# Fitting a minibinder to a MoaD/ThiS family protein

How do you cover an exposed, greasy patch while satisfying the charges around its rim? That was the problem posed by this MoaD/ThiS family protein from a Candidatus Lokiarchaeota archaeon.

The target: MIMKVEILYFADFKDITGKDREFLELKENTVEGLTSEILSKYNPLKNLIWDEEIKKLKGNISIVINDKLITDKNKGETELIDGDKVAFLLPFAGG

The starting binder, 64 residues long: MSAEEILEELLERRESFLEFLEQFDGDAARIARAVLKNSPDEEFPKILYHNAREDLLKLAAERR

Every structure, and every judgment of stronger, weaker or unchanged binding, was computed rather than measured. Each variant carried replacements in the binder and was compared with the incumbent, the best design so far.

## 1. D27Y, I31H, N38L, H50V

Binder D27 had formed salt bridges with target R21 and K85. I31 had touched target F10, V64 and L89; N38, L69; and H50, L90 and F92. Predicted binding worsened sharply. No reliable pose emerged, perhaps reflecting lost charge pairing or a polar ring among hydrophobic neighbours.

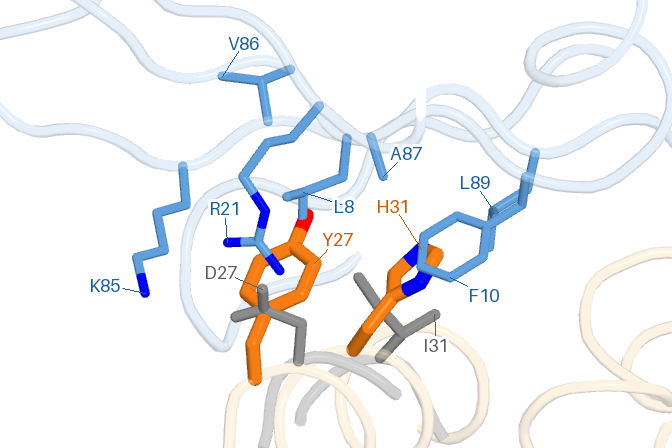
D27Y and I31H overlaid on the earlier pose, old side chains gray and new orange, with target F10, R21 and K85 in blue. In every panel, a dashed line is a polar contact in that particular model; the text counts only contacts that most of the models share.

## 2. V35I, S39A, N51Q

Binder V35 and S39 had grazed target L69, while N51 lay against target L89 and hydrogen-bonded to the L90 backbone. With these replacements, modelled association seemed to deteriorate greatly. The pose was uncertain, but glutamine's extra carbon may have misplaced the bonding amide.

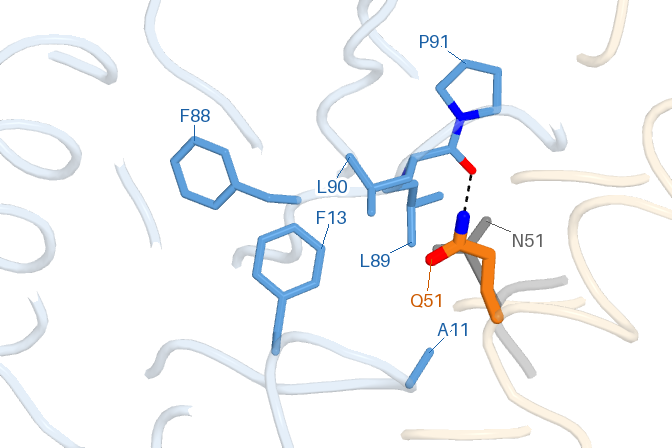
N51Q beside target L89, L90 and P91.

## 3. D27E, A34M, K46R, N51P

Besides the D27 salt bridges and N51 hydrogen bond, this variant involved A34, against target V64 and D67, and K46, against target F92. Expected affinity fell far below the incumbent's. No pose was convincing; proline lacks asparagine's side-chain amide and may also have kinked the helix.

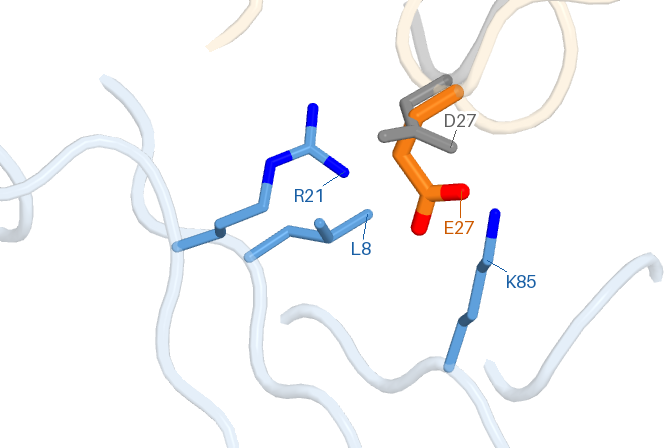
D27E overlaid on the earlier pose, near target L8, R21 and K85.

## 4. R30M, I47T, N51K

Binder R30 had touched target N66, I47 had brushed L89, and N51 had held L90. The predicted consequence was much weaker binding. Placement was unresolved, though lysine plausibly suited the backbone site poorly.

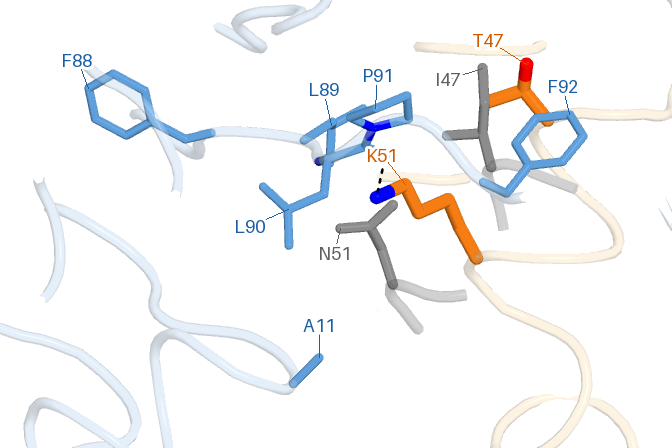
N51K and I47T near target L89 and L90.

## 5. D27M, I31F, A34V, N51M

Binder D27 and N51 had supplied polar links, while I31 and A34 shared target V64. Association seemed to deteriorate severely in the model, leaving no trustworthy pose. Hydrophobic bulk probably could not substitute for those links.

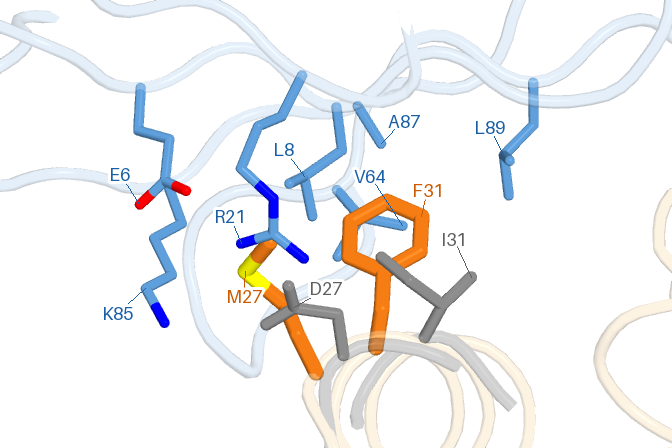
I31F and D27M overlaid on the earlier pose, near target V64, K85 and L89.

## 6. N38I, H50Y, N51V

Binder N38 had met target L69, while H50 and N51 shared L90. Computed affinity declined steeply, without a dependable pose. Every N51 replacement had now accompanied a large loss, suggesting that its hydrogen bond mattered, although none was tested alone.

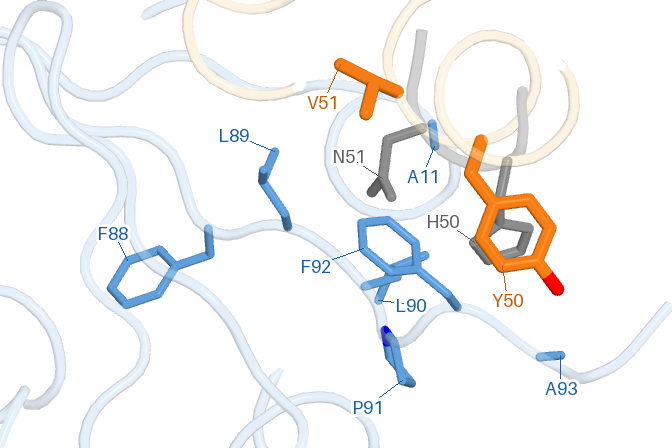
N51V and H50Y near target L90 and F92.

## 7. R30M, A34G, V35G

Binder R30 had contacted target N66, A34 had met V64 and D67, and V35 had skimmed L69 and L89. Here, predicted binding worsened. The pose remained doubtful; adjacent glycines may have loosened the helix.

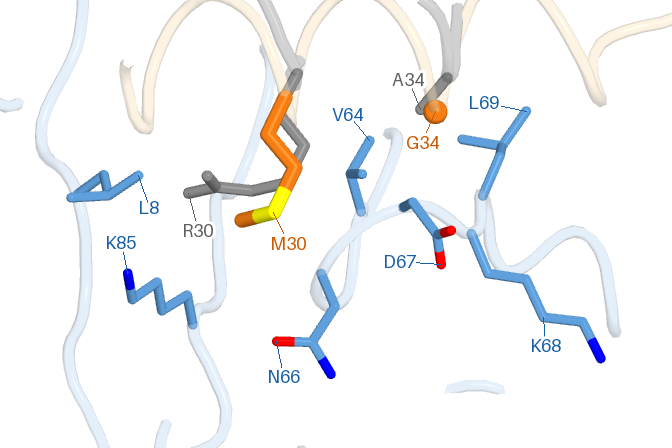
R30M and A34G near target V64, N66 and D67.

## 8. R30F, V35D, D55Q

Binder R30 had leaned on target N66 and D55 on F10, with V35 lightly touching two target leucines. Modelled association appeared to deteriorate greatly. No pose could be trusted, but a carboxylate beside leucines was plausibly costly to strip of water.

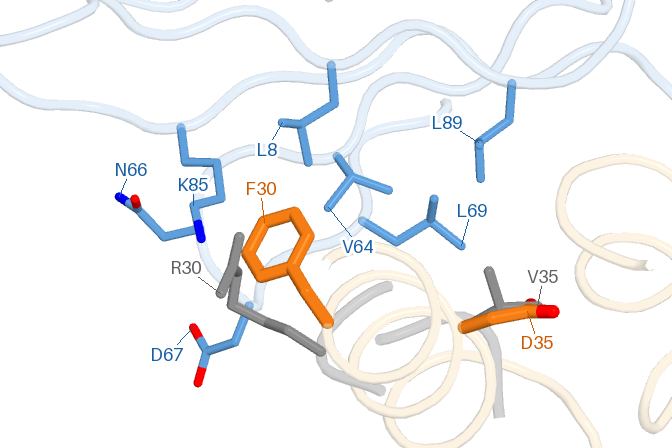
R30F and V35D near target N66, L69 and L89.

## 9. S39M, H50R

Binder S39, in a loop, had scarcely reached target L69; H50 had rested on L90 and F92. Predicted affinity improved, making this variant the incumbent.

M39 now packed against target L69. R50 kept the L90 contact and formed a salt bridge with target D12, while binder R30 gained one with target D67. Longer hydrophobic reach and better charge pairing could both have helped.

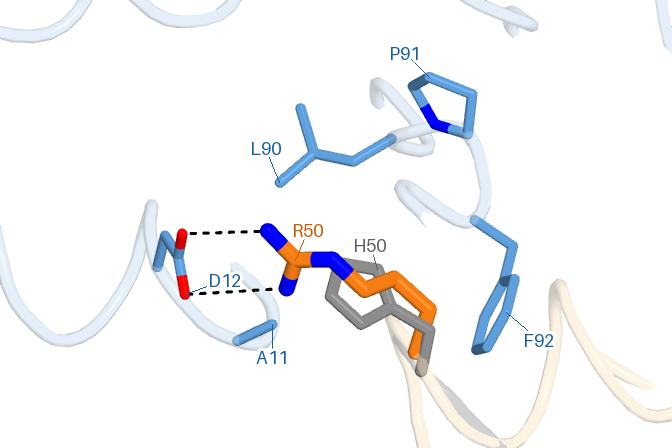
H50R near target D12, L90 and F92.

## 10. D27Y, I31L, K46M, E54Y

Binder D27 had paired with target K85, I31 had covered F10, V64 and L89, and K46 had met F92; E54 lacked a steady partner. The computed result was much poorer binding.

L31 and M46 kept the same neighbours, and Y54 found none. Y27 touched target L8 and K85 without a salt bridge, a possible cause of the decline.

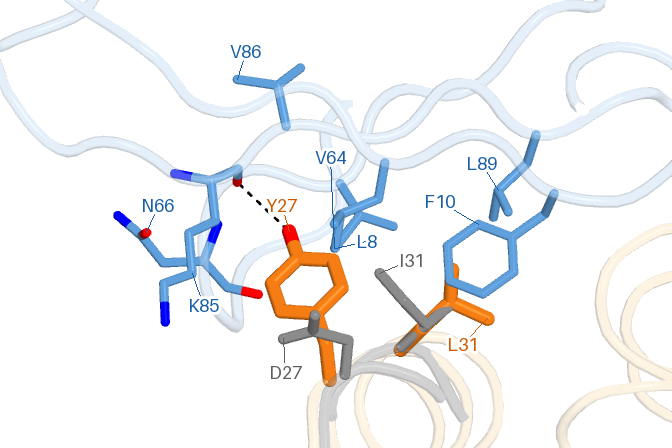
D27Y and I31L near target L8, V64 and K85.

## 11. R13N, I31T, A52F, A60I

Of these binder positions, only I31 had steady contacts, with target F10, V64 and L89. Modelled association seemed to improve, and all four replacements were carried forward.

T31 retained target F10 and V64, while F52 reached F10 and L89; N13 and I60 made no lasting contact. The new aromatic ring may have covered the hydrophobic patch well enough to outweigh packing lost elsewhere, including binder D55 against target F10.

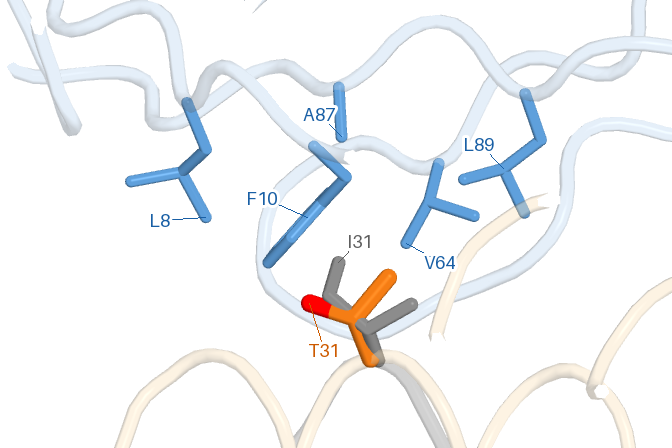
I31T near target F10, V64 and L89.

## 12. E19R, L59A

Neither binder residue had consistently touched the target. Expected affinity declined from the incumbent's. Their replacements made no steady contact either, so the interface offered no explanation.

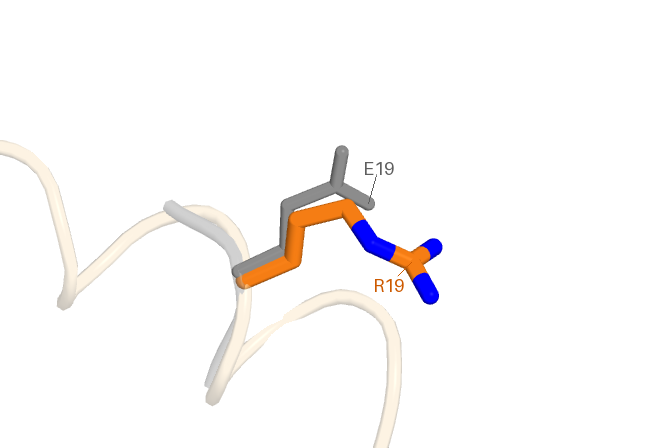
E19R, with no target residue close enough to draw.

## 13. T31I, N38S, R50E, F52I

Binder T31 and F52 had shared target F10, N38 had touched L69, and R50 had paired with D12. Predicted binding roughly held, and the incumbent stayed.

E50 lost the salt bridge but met target F92, and S38 kept L69. I52 gave up target L89 as I31 regained it. Redistributed packing may have offset the lost charge pairing.

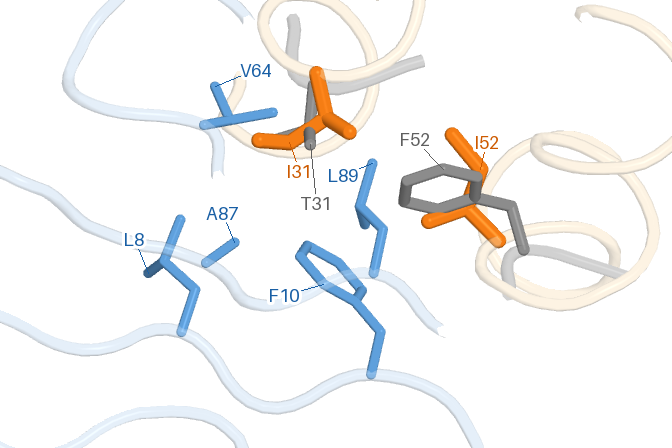
T31I and F52I near target F10, V64 and L89.

## 14. Q23A, N38G, K46R

Binder N38 had rested against target L69 and K46 against F92; Q23 had no regular partner. Association seemed to strengthen in the model, giving a new incumbent.

R46 stayed on target F92, G38 only grazed L69, and binder A34 gained target V64 and K68. Perhaps glycine let the helix settle closer, or arginine's flat guanidinium group suited the aromatic ring.

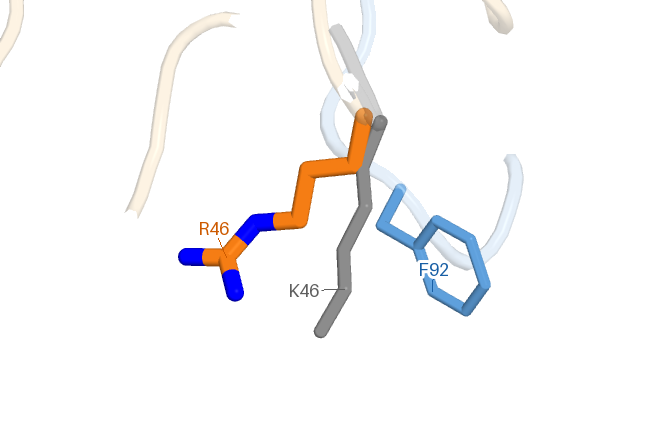
K46R beside target F92.

## 15. A28E, R30K, A34S, I47L

Binder A28 had brushed target F10, R30 had paired with D67, A34 had nestled against V64, D67 and K68, and I47 had met P91. Computed affinity dropped far below the incumbent's.

K30 touched target D67 without the salt bridge, S34 lost V64, and E28 and L47 made only glancing contacts. Weaker charge pairing and added polarity beside hydrophobic residues were plausible causes.

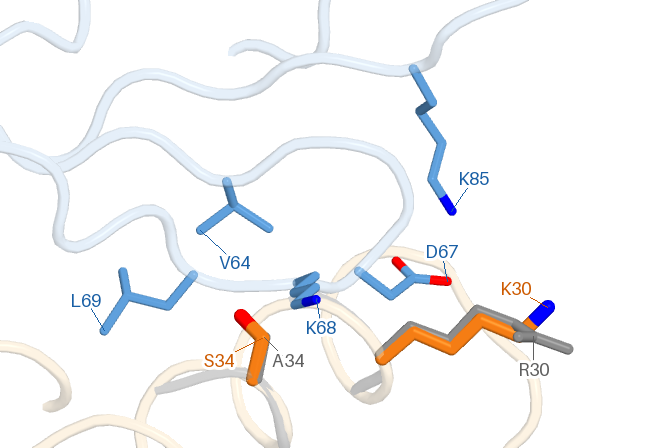
A34S and R30K near target V64, D67 and K68.

## 16. P40G, E43Q, I47V, R64Q

Among these binder residues, only I47 had a steady partner, target P91. Predicted binding improved, and all four replacements were kept.

V47 packed against target L89 instead, perhaps fitting better for being smaller. The other three lacked steady contacts but could have contributed indirectly.

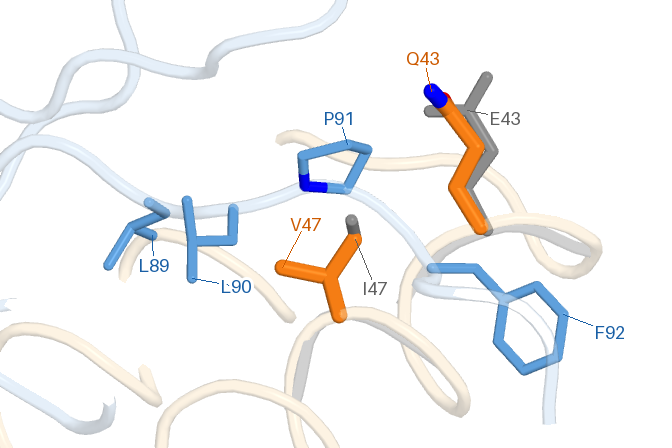
I47V and E43Q with target L89, P91 and F92.

## 17. F20L, F24D, R33K, D41E

None of these binder residues had maintained contact with the target. Modelled association seemed to deteriorate markedly, and the incumbent stood. Their replacements also lacked partners, leaving this large loss unexplained by contacts; removing two phenylalanines may have disturbed the binder's own fold.

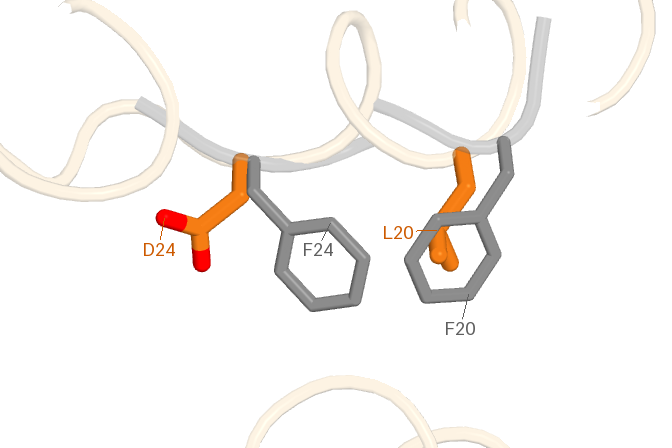
F20L and F24D, with no target residue close enough to draw.

## What this target wants

Variant 16 was the best overall, predicted to bind far better than the start. It combined the replacements from variants 9, 11, 14 and 16.

Its sequence: MSAEEILEELLENRESFLEFLEAFDGDAARTARAVLKGMGDEQFPRVLYRNFREDLLKLIAERQ

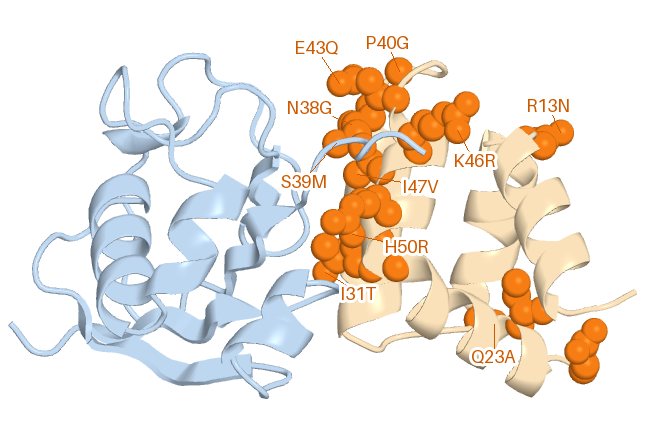
The final complex, target pale blue and binder pale orange, with side chains that differ from the start as orange spheres.

The predictions favored covering target F10, V64 and L89 with compact binder residues, T31, A34 and V47, alongside aromatic F52. Isoleucines at 31 and 52 also served in one comparable variant. At the edges, the favored design laid long side chains on hydrophobic ones: M39 on target L69 and R46 on target F92.

Around that patch, they favored matched polar groups: binder N51 bonded to the target L90 backbone, acidic D27 facing target R21 and K85, and basic R30 and R50 facing target D67 and D12. The R50 pairing appeared dispensable in at least one combination.

Because replacements always came in groups, these preferences remained inferences. Still, the predictions argued against replacing binder N51, removing the charge at 27, giving up arginine at 30 or alanine at 34, and assuming that hydrophobic residues away from the interface were free to change.